# Mutating an antibody Fv against a HEPN domain protein

The target was a SAV-6107-like HEPN domain-containing protein from Actinomycetota.

Target sequence: MTTGNAIETKVVVDAHRLLDQAIRIADDGDLVADRAERYRLYYLAALRTAGAALAVLESRRRAPRGQRNAWVRLGAQGSTAPESGVERFADFFAAHSVVRQRIETGLVHDVEQAAVARLRVGLTDFIATTESILADYEQGKASSESRTA

Starting heavy and light chains, each numbered sequentially: VH: DVQLQESGPSLVKPSQTLSLTCSVTGDSITDILRSWIRKFPGNRLEYMGFVFDEVLKLYNPSLKSRISITRDTSKNQYYLDLNSVTTEDTATYYCANRQLSYWGQGTLVTVSA VL: DIVLTQSPATLSVTPGNSVSLSCRASQSVSIALHWYQQKSHESPRLLIKYATTLESGIPSRFSGSGSGTDFTLSINSVETEDFGMYFCQQRDQFPYTFGGGTKLEIK

In silico complex, binder last:
Amino acid sequence: MTTGNAIETKVVVDAHRLLDQAIRIADDGDLVADRAERYRLYYLAALRTAGAALAVLESRRRAPRGQRNAWVRLGAQGSTAPESGVERFADFFAAHSVVRQRIETGLVHDVEQAAVARLRVGLTDFIATTESILADYEQGKASSESRTA
Amino acid sequence: DVQLQESGPSLVKPSQTLSLTCSVTGDSITDILRSWIRKFPGNRLEYMGFVFDEVLKLYNPSLKSRISITRDTSKNQYYLDLNSVTTEDTATYYCANRQLSYWGQGTLVTVSA
Amino acid sequence: DIVLTQSPATLSVTPGNSVSLSCRASQSVSIALHWYQQKSHESPRLLIKYATTLESGIPSRFSGSGSGTDFTLSINSVETEDFGMYFCQQRDQFPYTFGGGTKLEIK
């Protein structure tokens, strides 16, 4: 049973849109002097990147009912498909989400430059991994159709 | 092969600081979260906290300001300091990786006068 | 903090029989629930991650199910090396917490 091209096309379009947004948000963050705001923007870009990866990964393996935590969803996908390489990002960004929450609740008003730099490096790696996932998905579309011939 | 090994004193007096070292071989401690967990008598496990770097670290609120987790990347080691210990801190202490898929062998620390 | 309640506290079983161990969370942890085994004088060993995913190297007689607040670890045809303590852990919200454990012992 092959899925229709319209469904796969929507996945590709949605994933590219989210990934483009992530890249733009990261670029905007690079121009911001305030370290807490840079941190927030990089984390937001990571969430958009996760959305892109999940659009692809969850199209083949549906999300658990009621799960809203992007990093838990990503970790679960990475655990069942370790070749995707996303599990380490799930744990990495989940840890950063705790720091972001403390910034949003006013418990932290300044963030060390090292933490911002670490988040940005992790974001760059995650975007690259997600680009590979999307590229493989687009190529695998032709491969999966060969099984029906 | 990844190995984690706890080391430090097995006996600490009340009010002192408990200090432990986790030595990691076969894996770098950079770019990964490193954890400390303890198991009390009676089989209760407590997640104490993690360290990623000098800034990204988080401690269980149950330990308040008594806990510090630090690292030395040049030695590929990370450390636990627990201040002002009491007999209630008697436990087996474990270091572990971020997913808790690799654990050290554990070290029993007894807090006793 | 999220409380994980494991039941039963002790489960006696004859090798070859199957068992199920329960973990109940005080609030939803979605699928961020993990299972560990600890035998006497050994460190904990990860069995199941994200409620249902078997860790590499763990025998297929182990399986996990559930989501939200109610989770089950199942062992099909218990073997003698399976006796020991079993803990659940949630990593949905910090601080991460463990259940009180279930002791699996020979009947």

All structures and changes in binding described here were computed, not measured.

## Round 1: heavy L to W at position 33, L to I at 56 and Q to P at 99; light S to D at 30

Together, these mutations were predicted to improve binding and were kept. Heavy W33 in CDR-H1 packed against target A95, where leucine had only grazed target D91. In CDR-H2, I56 extended leucine's contact with target H96 to A95 and V99. Light D30 traded serine's hydrogen bond to target Q67 for one to the N69 backbone. In CDR-H3, P99 gave up glutamine's hydrogen bonds to target E87 and D91. Added hydrophobic packing may have outweighed that loss, but no mutation was tested alone.

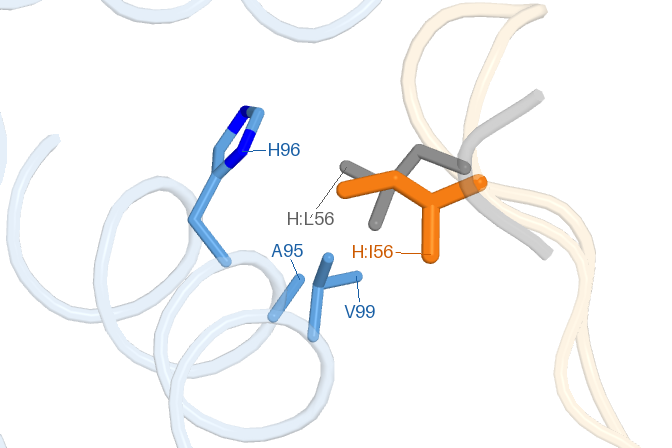
Heavy L to I at position 56 beside target A95, H96 and V99, with the old side chain gray, the new one orange and the target blue. Here and below, any dashes link polar atoms that lie close in one sampled model; the discussion ignores those that don't recur across predictions.

## Round 2: light I to F at position 31

Phenylalanine ranked far worse and was dropped. The CDR-L1 isoleucine had rested on target V72, but the variant could not be placed reliably, suggesting too little room for a rigid ring.

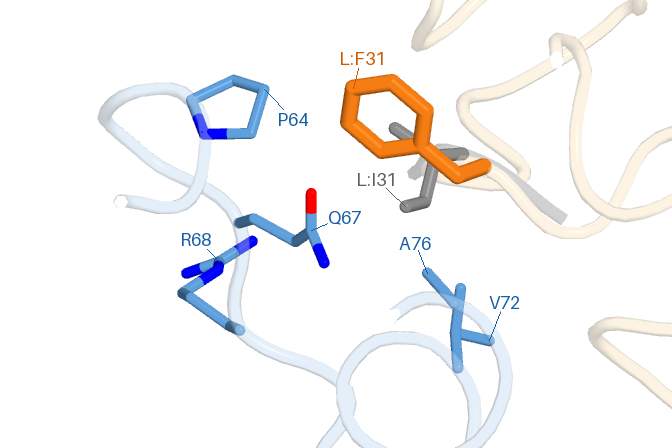
Light I to F at position 31, with target P64, Q67, R68, V72 and A76.

## Round 3: heavy W to K at position 33, F to Y at 52 and R to Y at 98; light I to W at 31

This set was predicted to be severely damaging and was discarded. No dependable complex emerged. The mutations altered the rings packed against target F92 and A95, removed heavy R98's salt bridge to target D91, and again put bulk at light 31. Any could have been responsible.

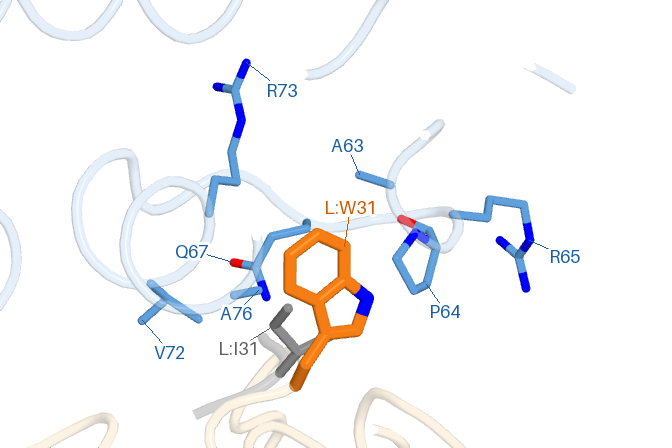
Light I to W at position 31, with nearby target residues including P64, Q67 and V72.

## Round 4: light I to V at position 31

Valine outperformed isoleucine in silico and was carried forward. Its packing shifted from target V72 to Q67, while light T53 gained a hydrogen bond to target S79. Given the aromatic results, a smaller side chain probably let the light chain settle more comfortably.

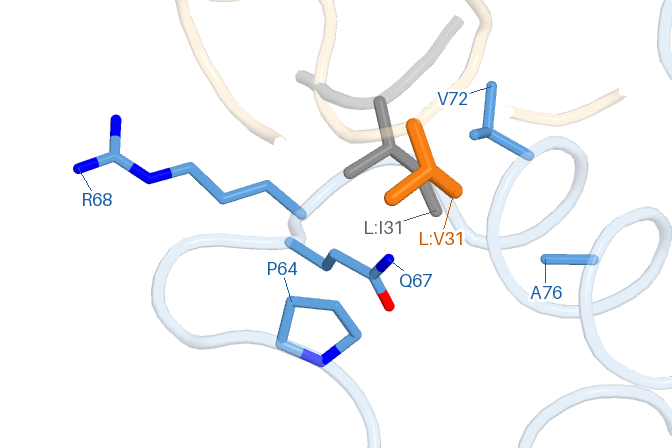
Light I to V at position 31, with target P64, Q67, R68, V72 and A76.

## Round 5: light A to G at position 32

The predicted effect was strongly positive, and glycine was retained. Alanine had packed against target V72, which glycine scarcely reached. However, new backbone hydrogen bonds linked light V31 to target Q67 and light D92 to target N69. Removing the methyl group may have let CDR-L1 and CDR-L3 draw closer to this target loop.

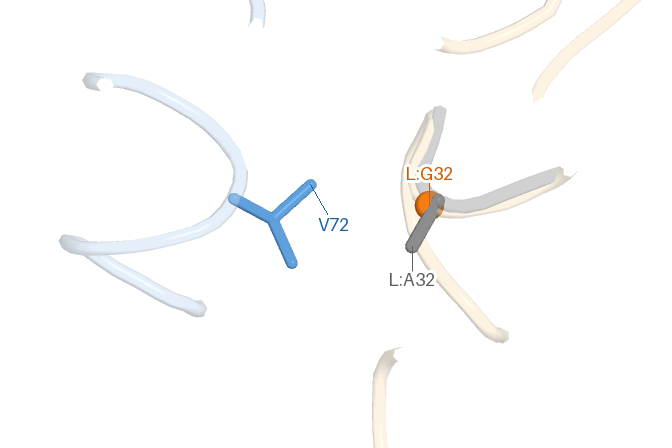
Light A to G at position 32, beside target V72.

## Round 6: light V to I at position 29

Isoleucine was predicted to be tolerated, without a gain, so valine stayed. Both merely brushed target V72 from CDR-L1, leaving an extra carbon little to do.

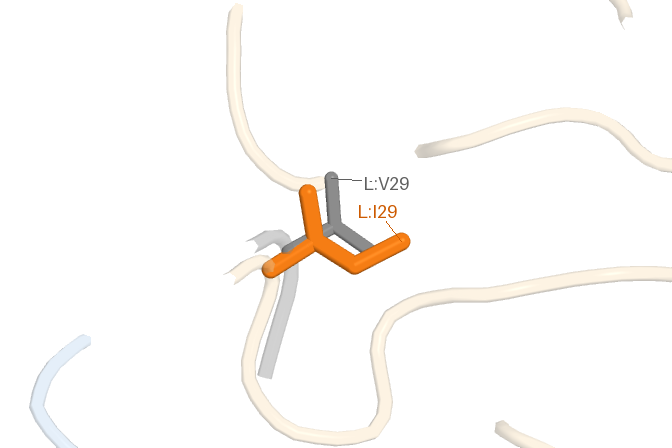
Light V to I at position 29, with no target residue close enough to draw.

## Round 7: heavy F to Y at position 52, D to S at 53, V to N at 55 and I to M at 56

These CDR-H2 mutations ranked far below the best design so far and were rejected. The variant's placement was uncertain. Previously, heavy F52 had covered target F92 and A95, D53 had paired with target R118, V55 had touched target A114 and A115, and I56 had met target H96 and V99. Losing a salt bridge while adding polar groups against a largely hydrophobic surface was a plausible cause.

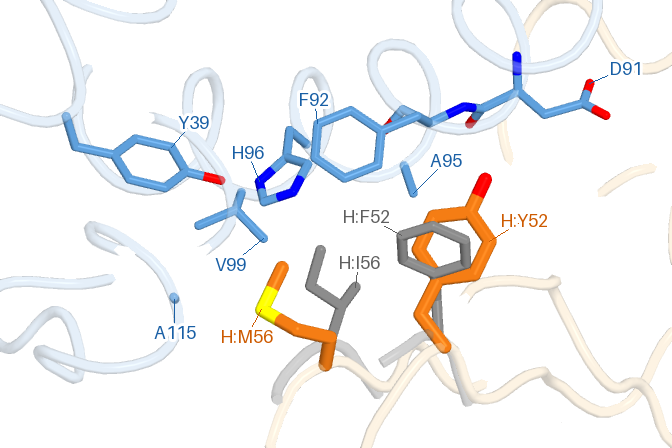
Heavy I to M at position 56 and F to Y at 52, laid onto the earlier design's pose near target F92, A95, H96 and V99.

## Round 8: heavy E to G at position 54 and L to Y at 58

This CDR-H2 pair was predicted to be advantageous and joined the design. Neither residue at 54 made lasting contact, and Y58 lay against target V98 as leucine had. Elsewhere, heavy W33 gained packing on target A94, heavy F50 on target V98 and heavy V55 on target R118. Glycine's flexibility or tyrosine's broader face could have improved the fit.

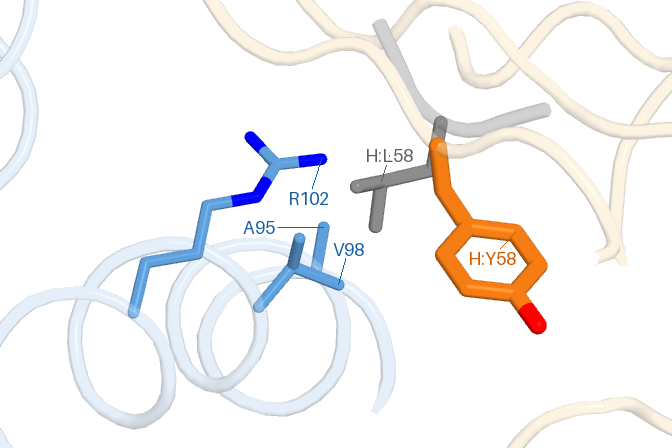
Heavy L to Y at position 58, with target A95, V98 and R102.

## Round 9: light T to K at position 52

Lysine left predicted binding about level and was not adopted. Neither side chain at this CDR-L2 position engaged the target, so the charge had no steady partner there.

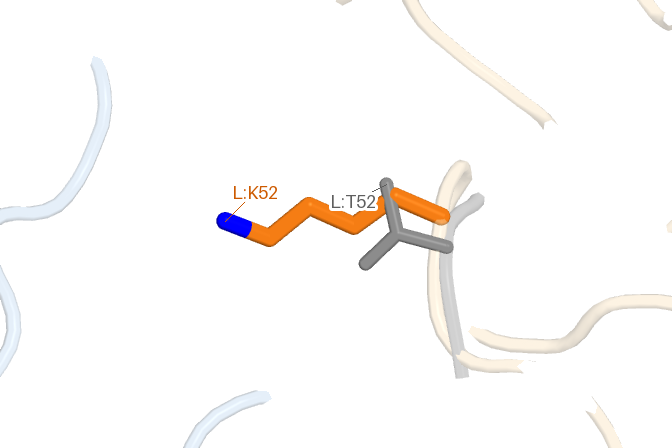
Light T to K at position 52, with no target residue near enough to show.

## Round 10: light Q to D at position 93

The predicted effect was neutral, and glutamine remained. This CDR-L3 position made no persistent target contact with either an amide or an acid.

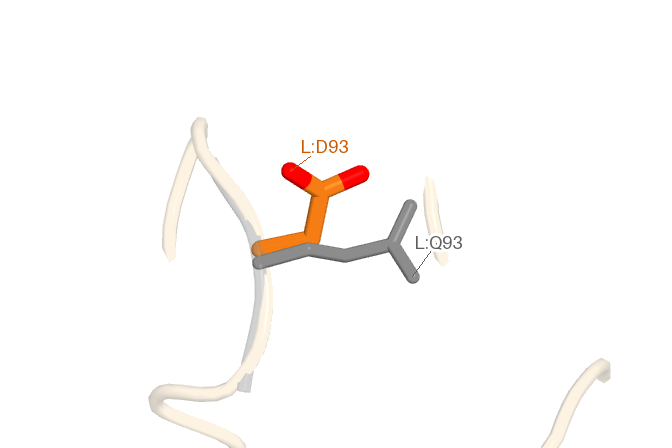
Light Q to D at position 93, with no target residue within drawing range.

## Round 11: heavy D to E at position 53

Glutamate ranked about equally, so aspartate was left in place. Both packed against target R118 and formed a salt bridge with it; the flexible arginine apparently accommodated either length.

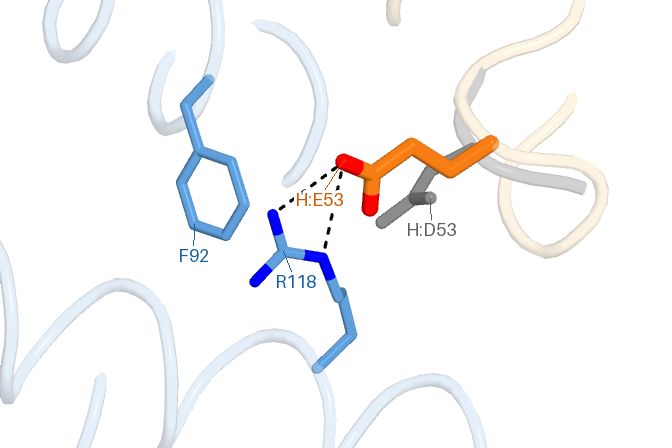
Heavy D to E at position 53, with target F92 and R118.

## Round 12: light D to N at position 30 and Y to L at 50

The pair was predicted to impair binding sharply and was set aside. No trustworthy binding mode was found. Light D30 had packed on target Q67 and hydrogen-bonded to the R68 and N69 backbone, an arrangement suited to a carboxylate. In CDR-L2, Y50 had spanned target V72, G75, A76 and S79. Either loss might have mattered.

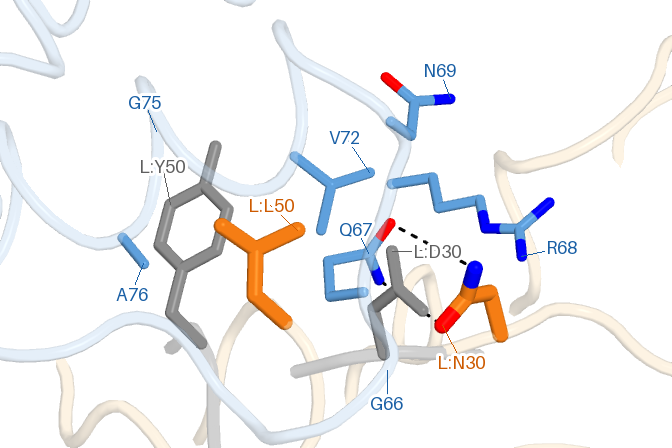
Light Y to L at position 50 and D to N at 30, with target residues including Q67, R68, N69, V72, G75 and A76.

## Round 13: light T to M at position 53

Methionine underperformed badly in silico and was not kept. It still touched target S79 and reached T80, but lost threonine's hydrogen bond to S79. Light V31's backbone bond to target Q67 also disappeared, and heavy-chain contacts shifted. The longer CDR-L2 side chain may have nudged the whole Fv out of position.

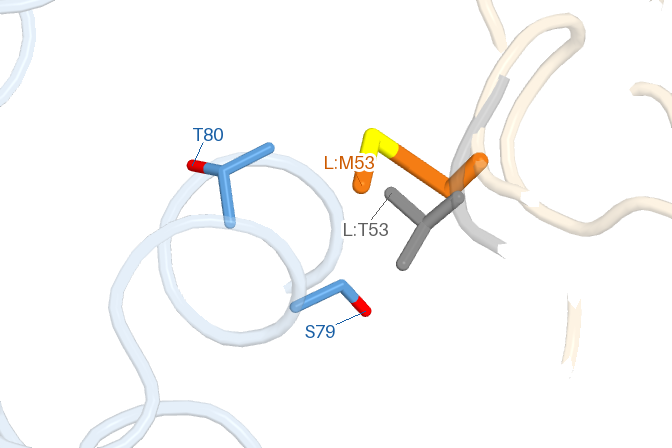
Light T to M at position 53, with target S79 and T80.

## Round 14: light Y to F at position 50 and T to K at 53

The predicted effect was strongly negative, and both mutations were dropped. Light F50 kept tyrosine's contacts except target V72, while K53 touched target S79 without hydrogen bonding. Heavy D31 gained a salt bridge to target R118, but light K49 lost its own to target E87, and light V31's bond to target Q67 broke. The resemblance to round 13 suggested trouble with length at 53, though the missing tyrosine hydroxyl could also have contributed.

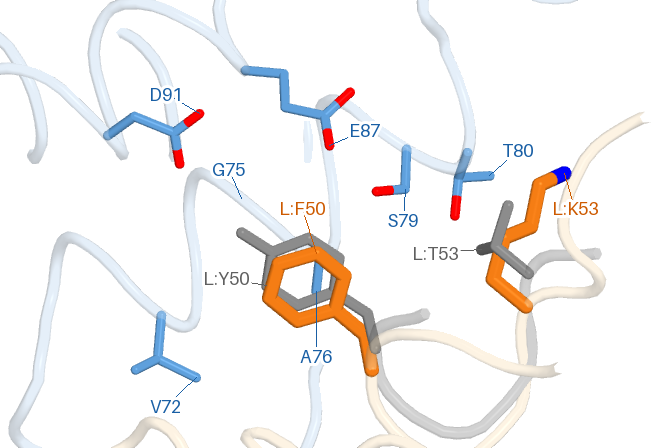
Light Y to F at position 50 and T to K at 53, with target residues including V72, G75, A76, S79 and E87.

## Round 15: light G to N at position 32 and Y to L at 50

This combination ranked much worse and was discarded. It yielded no credible complex. Asparagine may have crowded the space near target V72 that glycine had opened, while leucine lacked tyrosine's flat face; their effects could not be separated.

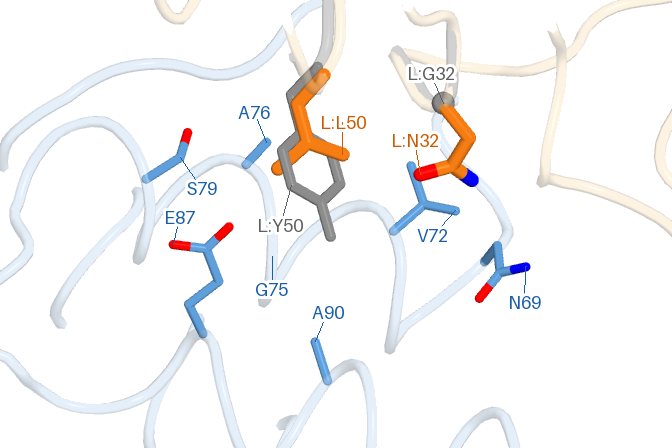
Light Y to L at position 50 and G to N at 32, laid onto the earlier design's pose near target N69, V72, G75, A76 and S79.

## Round 16: light Y to N at position 50

Asparagine alone was predicted to be highly damaging, so tyrosine stayed. The variant had no well-defined placement. Small target residues G75, A76 and S79 offered a shallow helical surface that a ring could cover and a short amide probably could not.

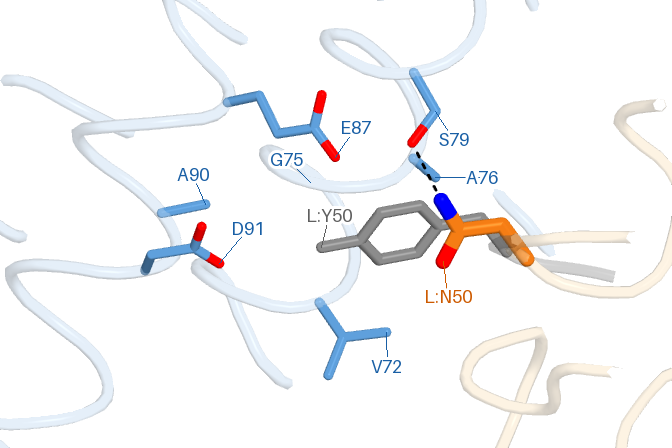
Light Y to N at position 50, with target residues including V72, G75, A76 and S79.

## Round 17: light T to V at position 53

Valine was predicted to be tolerated but no better, and threonine was retained. It preserved packing on target S79 without the hydrogen bond. Set against methionine and lysine, this suggested that a compact, branched shape mattered more than the hydroxyl.

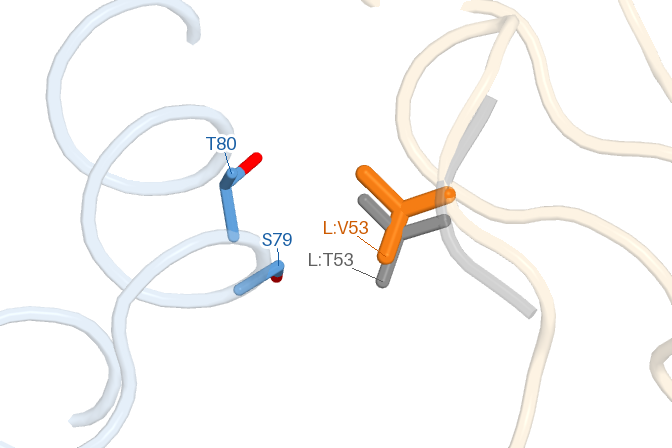
Light T to V at position 53, with target S79 and T80.

## The best design and what the predictions favored

The round 8 design, carrying the mutations from rounds 1, 4, 5 and 8, was the best overall. It ranked far above the start, with a confidently predicted interface.

Final sequences: VH: DVQLQESGPSLVKPSQTLSLTCSVTGDSITDIWRSWIRKFPGNRLEYMGFVFDGVIKYYNPSLKSRISITRDTSKNQYYLDLNSVTTEDTATYYCANRPLSYWGQGTLVTVSA VL: DIVLTQSPATLSVTPGNSVSLSCRASQSVDVGLHWYQQKSHESPRLLIKYATTLESGIPSRFSGSGSGTDFTLSINSVETEDFGMYFCQQRDQFPYTFGGGTKLEIK

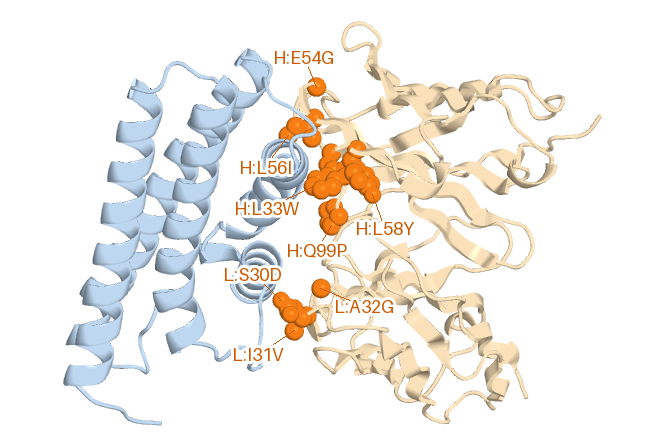
The final complex, with the target pale blue, the binder pale orange and side chains differing from the start as orange spheres.

On the heavy chain, the predictions favored aromatic and hydrophobic residues (W33, F50, F52, V55, I56 and Y58) over the target surface from F92 to V99 and around A115. Complementary charges accompanied them: heavy R98 against target D91, and either acid at heavy 53 against target R118. Evidence for most of these residues came from contacts and grouped mutations.

On the light chain, the predictions favored small residues, V31 and G32, with D30 and D92 hydrogen-bonding to the target's Q67–N69 loop. They also favored Y50 across the target's V72–S79 helix and threonine or valine at 53, with framework K49 paired to target E87. Mutations at light 29, 52 and 93 offered little. The changes to avoid were aromatic bulk at light 31, long side chains at light 53 and replacement of light Y50.